Designing a minibinder for an HxlR family transcriptional regulator

The target is an HxlR family transcriptional regulator from Pseudomonadota, or possibly one domain of it. The binder has 73 residues.

Target sequence: MGSTHQEVSASHEPGPAPAQEPARKAYTPLSAAIDVEACLGLLEGRWKLVILFHLFDGQVQRFSDLEKRVTGISQKMLAQQLRQLEADGIVLRTVHSQVPPKVDYRLTPWGQRLCPALDAMLKWAELREHYGS

Starting design: MDKENLSPKELAKILMSIGFEEFKKKYPEQAKSLSSYADKMVAKSEEERNAFYVAASLLLPTEEFDKFEKKYQ

A model of the two together, with the target as the first chain:
Amino acid sequence: MGSTHQEVSASHEPGPAPAQEPARKAYTPLSAAIDVEACLGLLEGRWKLVILFHLFDGQVQRFSDLEKRVTGISQKMLAQQLRQLEADGIVLRTVHSQVPPKVDYRLTPWGQRLCPALDAMLKWAELREHYGS
Amino acid sequence: MDKENLSPKELAKILMSIGFEEFKKKYPEQAKSLSSYADKMVAKSEEERNAFYVAASLLLPTEEFDKFEKKYQ
């Protein structure tokens, strides 16, 4: 009961100054749809979500750990997906200076903010049983 | 060993074994022109291209990898 979804439907900008909720953006239905589509595009593809779920809760994973845990992914596909997530600012890759080098992956602070968003989607999906018939 | 004519598979093995910082010190010519290997990578077997792609994606700084990937497609 803490969500204020109704404020997302407001499309007029001359409202109050963006003081205490500076992240609050004024949307029209069209601009909200465009921004949501852009965000969903960052997660598009067969493997990105499952990779992210293995990195939640502050987990730090080596490439080989992710390869084992993401069943069925090839090494090339995993490397490609991780690079795209890194380029999009969601995943941080760290190369440790040693020989041989040690490489690990974790979520950026912005990437960690996906956790509550995806949790809300899971909760919404669970409600389907209550509204089904 | 001919440092100037390393195959993509040999480069991948070296990069995985010593990292990019040591790679730059020992193979400065190859490190300067990694992106020039794009045409060579396209002509090689898919296995060799994938091995180098994986090594590069793990170990190159983002700026260097972006130059490489831009040509690699």

All structures and binding changes described here are computed predictions, not measurements.

The starting design meets the target mainly through its own helix 4. Binder N50 rests against target K76, Y53 against target K76, A79 and Q80, and V54 against target F63 and Q75. Binder L58 also touches target F63, while L59 lies on target P101. The backbones of binder L58 and loop residue L60 hydrogen-bond to target R93. In binder helix 5, T62 hydrogen-bonds to target E86, and F65 leans on target R83.

1. What does L58G/L59A do? Prediction: The variant is a far poorer predicted binder than the starting design. These helix 4 leucines cover target F63 and P101, and with both cut back the binder cannot be placed reliably. Lost nonpolar contact is a likely cause, and glycine may also loosen the helix.

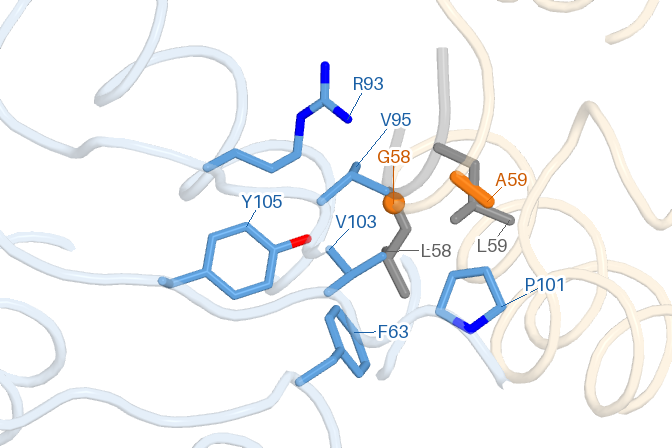
L58G/L59A with target F63, R93 and P101; close-ups show old side chains in gray, new ones in orange and target residues in blue. Here and below, any dashes link polar atoms that lie close in one sampled model; the text follows the consensus of the predictions, so the two can differ.

2. How does M16V/N50Y/Y53N/L59E fare? Prediction: It brings a large predicted loss. Beforehand, binder M16 in helix 1 grazes target P100 and P101, N50 and Y53 meet the target helix around K76, and L59 lies on target P101. No dependable arrangement emerges afterward. Removing the Y53 ring and putting a charge beside proline could both be costly.

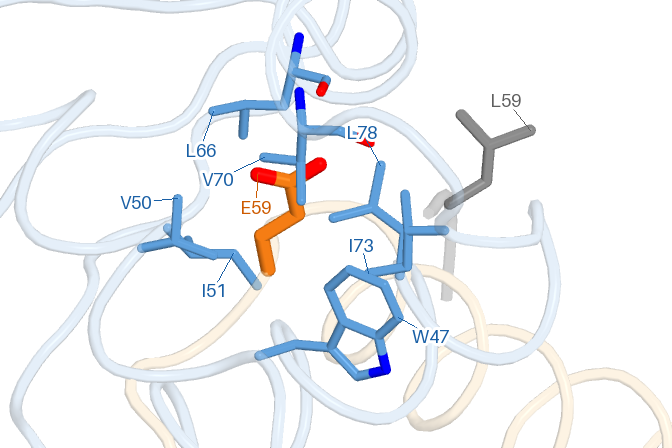
L59E, overlaid on the earlier design's pose, with target W47, V50, I51 and L66.

3. What follows from S57D/L59V? Prediction: This is a much poorer predicted binder. Binder S57, in helix 4, lightly touches target A79, R83 and R93. Aspartate might seem suited to those arginines, yet the variant's position on the target is uncertain. There may be too little room for a carboxylate, or valine may fall short of target P101.

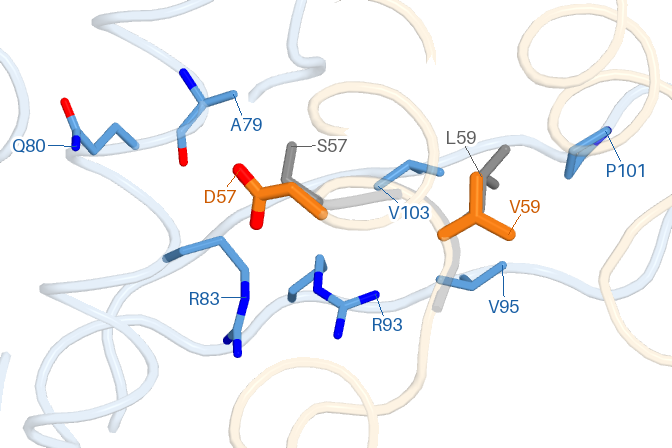
S57D/L59V, overlaid on the earlier design's pose, with target A79, R83, R93 and P101.

4. What is the effect of E22D/L59Q? Prediction: The result is a predicted loss. Binder E22, in helix 2, only brushes target V99, whereas L59 sits against target P101. The new contacts cannot be assigned with confidence, but polar glutamine plausibly suits the proline ring less well than leucine does.

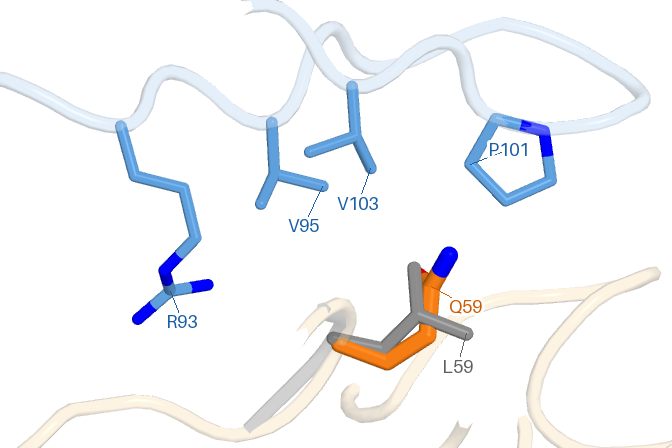
L59Q with target R93, V95, P101 and V103.

5. How does L58D/L60D compare? Prediction: A large predicted loss follows. Both binder leucines bond to target R93 through their backbones, and L58 also lies against target F63. With aspartates the binder finds no clear placement. A nearby arginine probably cannot repay the cost of burying a charge against an aromatic ring.

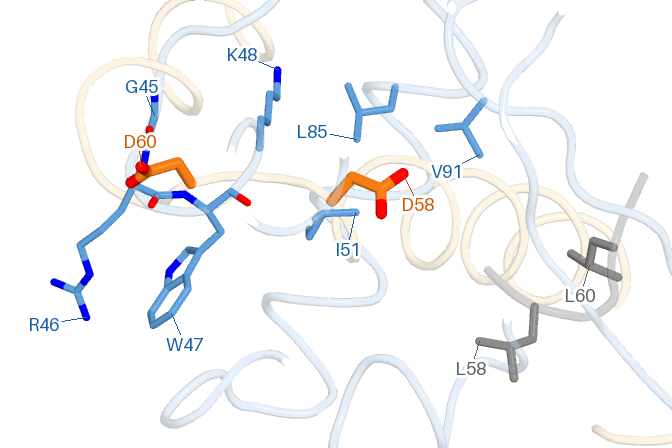
L58D/L60D, overlaid on the earlier design's pose, with target R46, W47, K48 and L85.

6. What happens with G19V/N50Q/L58M/F65V? Prediction: The variant is a far poorer predicted binder, so the starting design remains the best design so far. There, loop residue G19 skims target P101, while binder N50, L58 and F65 meet target K76, F63 and R83, respectively. With several sites altered and no trustworthy complex, the cause stays unresolved.

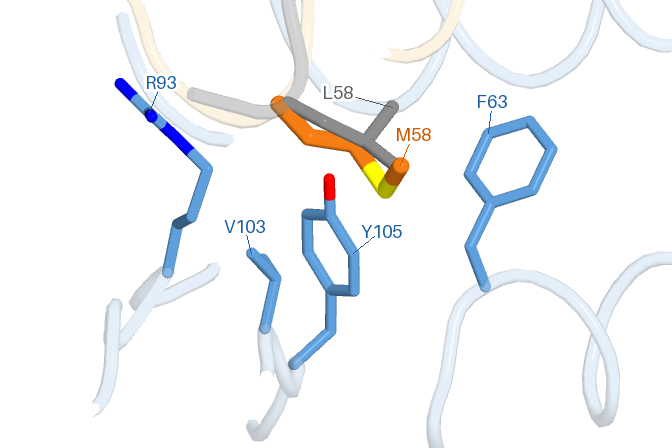
L58M with target F63, R93, V103 and Y105.

7. What does L6F/V54I/S57A/K71R do? Prediction: It is a better predicted binder, and all four replacements are carried forward. In helix 4, I54 keeps valine's contacts with target F63 and Q75 and also reaches target K76. Where serine made only light contact, binder A57 settles on target A79 and forms a backbone hydrogen bond to target R83. Binder positions 6, in a loop, and 71, in helix 5, have no lasting target contact before or after. A snugger nonpolar fit along helix 4 is the likely explanation, though no replacement is tested alone.

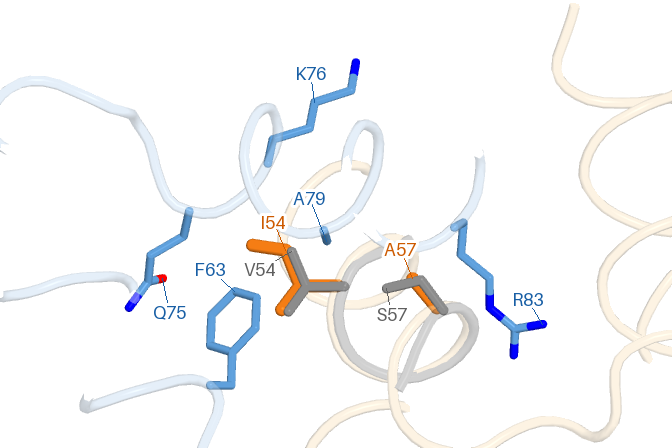
V54I/S57A with target F63, Q75, K76, A79 and R83.

8. How does N50K/A56F/L58F/F65Y fare? Prediction: It shows a large predicted loss against the best design so far. Binder N50 and L58 had rested on target K76 and F63, with F65 and, faintly, A56 touching target R83. The variant has no reliable placement. Its lysine may repel target K76, and the added rings may crowd the face of helix 4.

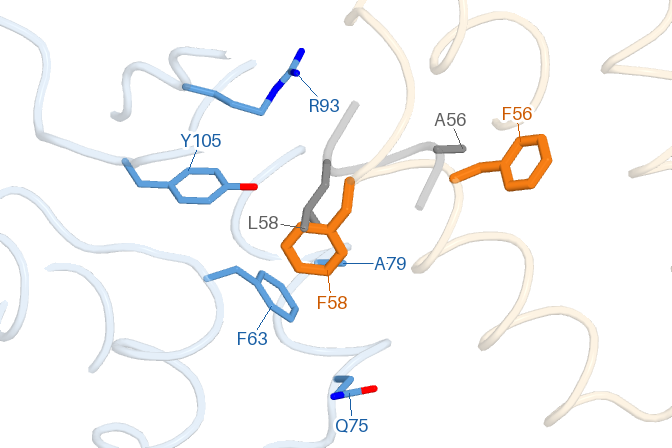
A56F/L58F, overlaid on the earlier design's pose, with target F63, Q75, A79 and R93.

9. What follows from L15I/I54V/A57T/P61A? Prediction: This is a much poorer predicted binder. Binder L15 in helix 1 had only grazed target P101, and loop residue P61 target R83 and R93. The firmer contacts belonged to binder I54 and A57, and how the variant sits is unclear. Valine at 54 was compatible with the starting interface, so suspicion falls more on the other replacements, perhaps on branched threonine crowding target A79.

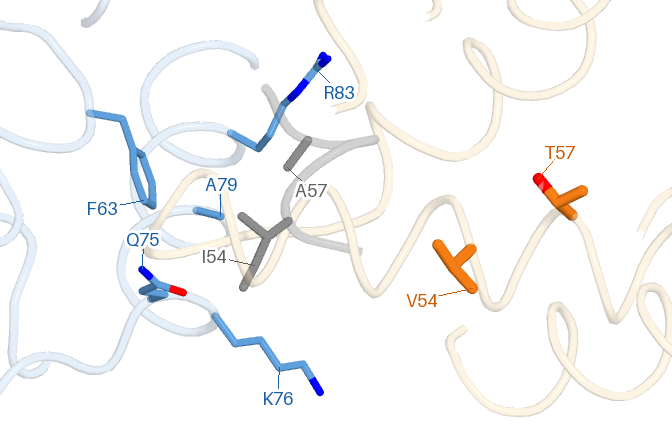
I54V/A57T, overlaid on the earlier design's pose, with target F63, K76, A79 and R83.

10. What is the effect of K32E/A43G? Prediction: A predicted gain makes this the best design so far, and both replacements stay. Binder position 32 is in helix 3 and position 43 is in a loop, and neither touches the target consistently before or after. The replacements reverse a charge and allow more backbone freedom, but the contacts do not explain the result.

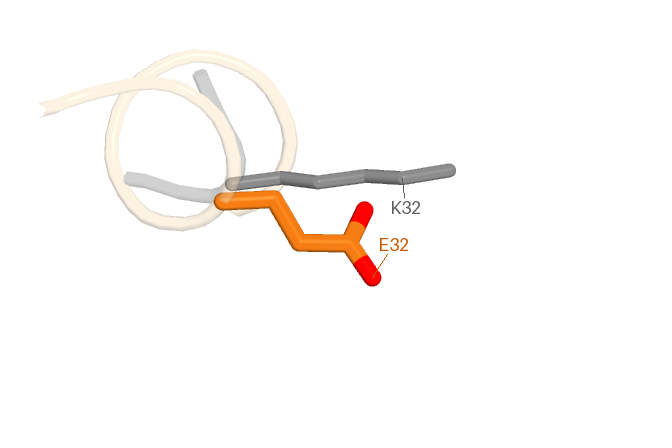
K32E, with no target residue near enough to draw.

11. How does I54T/L58Q/L60W/T62D compare? Prediction: The predicted loss is large. The binder shifts, and T54 meets target F63, whereas I54 in the best design so far meets target Q75 and K76. Binder Q58 keeps target F63 and adds V103, and the backbone hydrogen bonds from 58 and 60 persist. Binder D62 turns light contacts into salt bridges with target R83 and R93, but sits near the like charge of target E86. That repulsion, along with polar side chains against target F63, may outweigh the salt bridges.

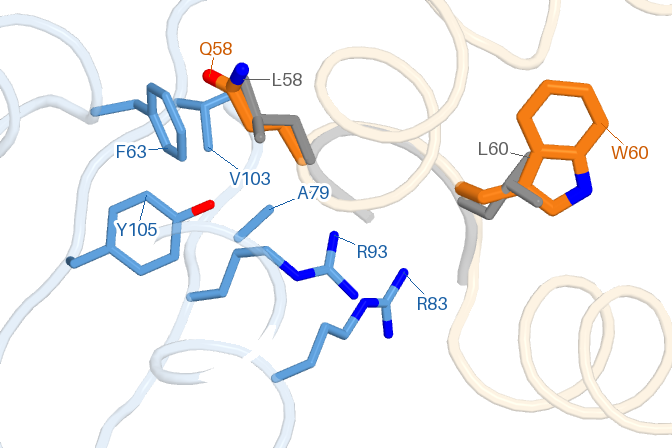
L58Q/L60W with target F63, R83, R93 and V103.

12. What happens with N5D/L11V/K13E/F65W? Prediction: The variant is a better predicted binder and is carried forward whole. Binder W65 lies against target R83 as phenylalanine did, and the backbone of binder A56 gains a hydrogen bond to that arginine. The broader ring may help hold the arginine in place. Binder loop position 5 and helix 1 positions 11 and 13 form no stable target contact in either design, although their replacements could contribute indirectly.

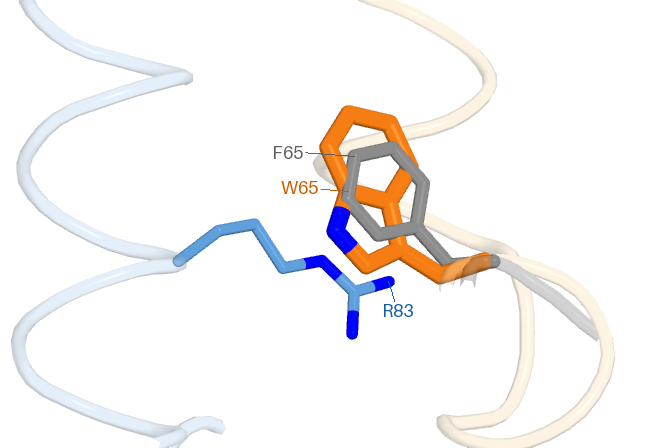
F65W with target R83.

13. What does S17D/L60F do? Prediction: Predicted binding is essentially unchanged, and neither replacement is kept. In binder helix 1, D17 brushes target V99, P100 and P101 just as serine did. Binder F60 retains the hydrogen bonds to target R83 and R93. These come from the backbone, which may be why another nonpolar side chain is tolerated.

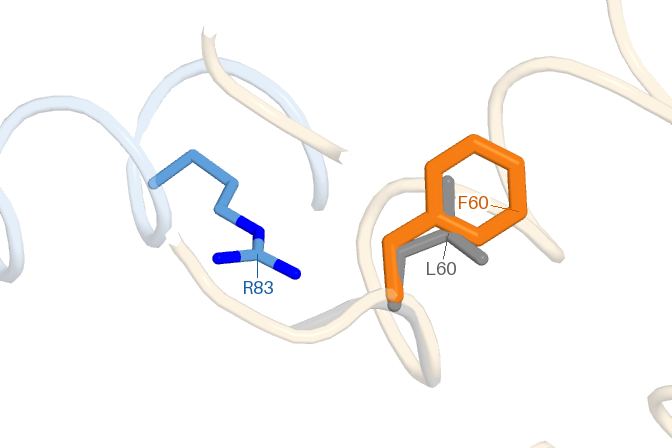
L60F with target R83.

14. How does L15S/I54K/L59K/L60E fare? Prediction: It is a far poorer predicted binder. The replacements remove nonpolar binder side chains near target P101 (L15 and L59), against target F63, Q75 and K76 (I54), and in the loop bonded to the target arginines (L60). No convincing complex results. Burying charges is probably costly here, and K54 may also repel target K76.

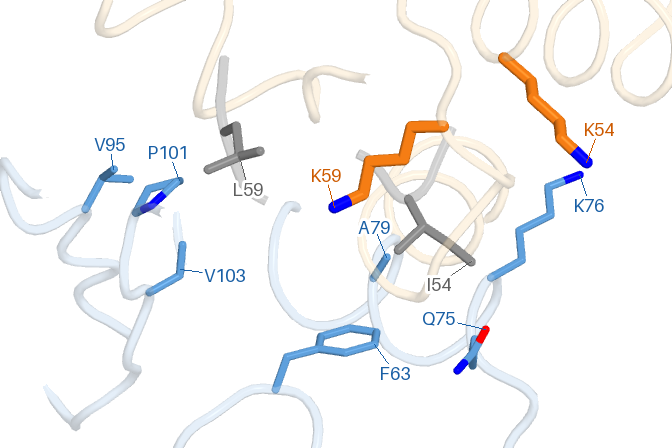
I54K/L59K, overlaid on the earlier design's pose, with target F63, K76 and P101.

15. What follows from L15Y/A56Q/L58P/L59W? Prediction: The outcome is a large predicted loss. Previously, the backbones of binder A56 and L58 bonded to target R83 and R93, with L58 on target F63 and both L15 and L59 by target P101. The new contacts are uncertain. Proline may distort helix 4, and the bulky rings may not fit beside target P101.

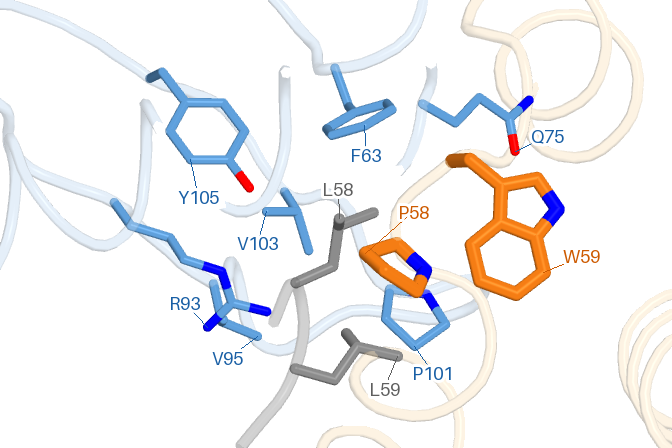
L58P/L59W with target F63, R93, V95 and P101.

16. What is the effect of S17V/G19Y? Prediction: The pair gives a much poorer predicted binder. Binder S17 had lightly touched the target loop from V99 to P101, and G19 target P101. Neither new residue keeps a steady contact. The binder also moves, parting its N50 from target K76 and its A57 from target A79. Glycine may permit a loop shape that larger residues resist, though this variant cannot separate the two replacements.

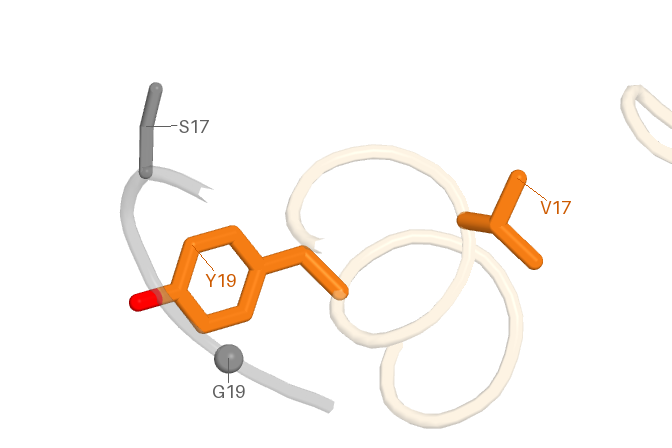
S17V/G19Y, with the earlier binder overlaid on the variant's pose and no target residue near enough to draw.

The best design overall is variant 12, which carries N5D/L6F/L11V/K13E/K32E/A43G/V54I/S57A/F65W/K71R. It is a far better predicted binder than the starting design. Its interface is modelled with confidence and includes binder I18, in helix 1, resting on target V99.

Final design: MDKEDFSPKEVAEILMSIGFEEFKKKYPEQAESLSSYADKMVGKSEEERNAFYIAAALLLPTEEWDKFEKRYQ

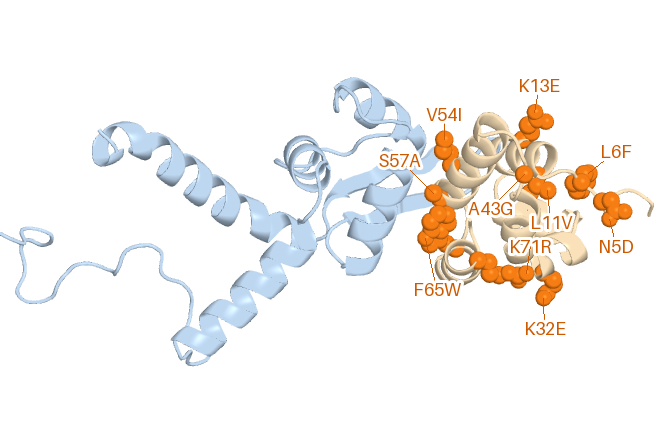
The final complex, with the target pale blue, the binder pale orange and side chains that differ from the start as orange spheres.

What does this target want from a binder? The predictions favor a close-fitting, largely nonpolar face on binder helix 4: isoleucine at 54 against target F63, Q75 and K76, a small alanine at 57 against target A79, and leucines at 58 and 59 against target F63 and P101. Binder N50 and Y53 extend that face over target K76. They also favor a binder backbone that offers hydrogen bonds to target R83 and R93 from positions 56, 57, 58 and 60, with tryptophan at 65 beside target R83. Binder position 60 appears to accept leucine or phenylalanine.

The predictions disfavor charged or polar side chains at binder positions 54, 58 and 59, acidic ones at 60, and extra bulk at 19, 50, 56 or 57. Every variant that replaces L58 or L59 shows a predicted loss, even when the new residue is nonpolar. Because the replacements always come in groups, these preferences are inferences, but together they favor preserving nonpolar fit and backbone hydrogen bonds over adding charges opposite the target's arginines.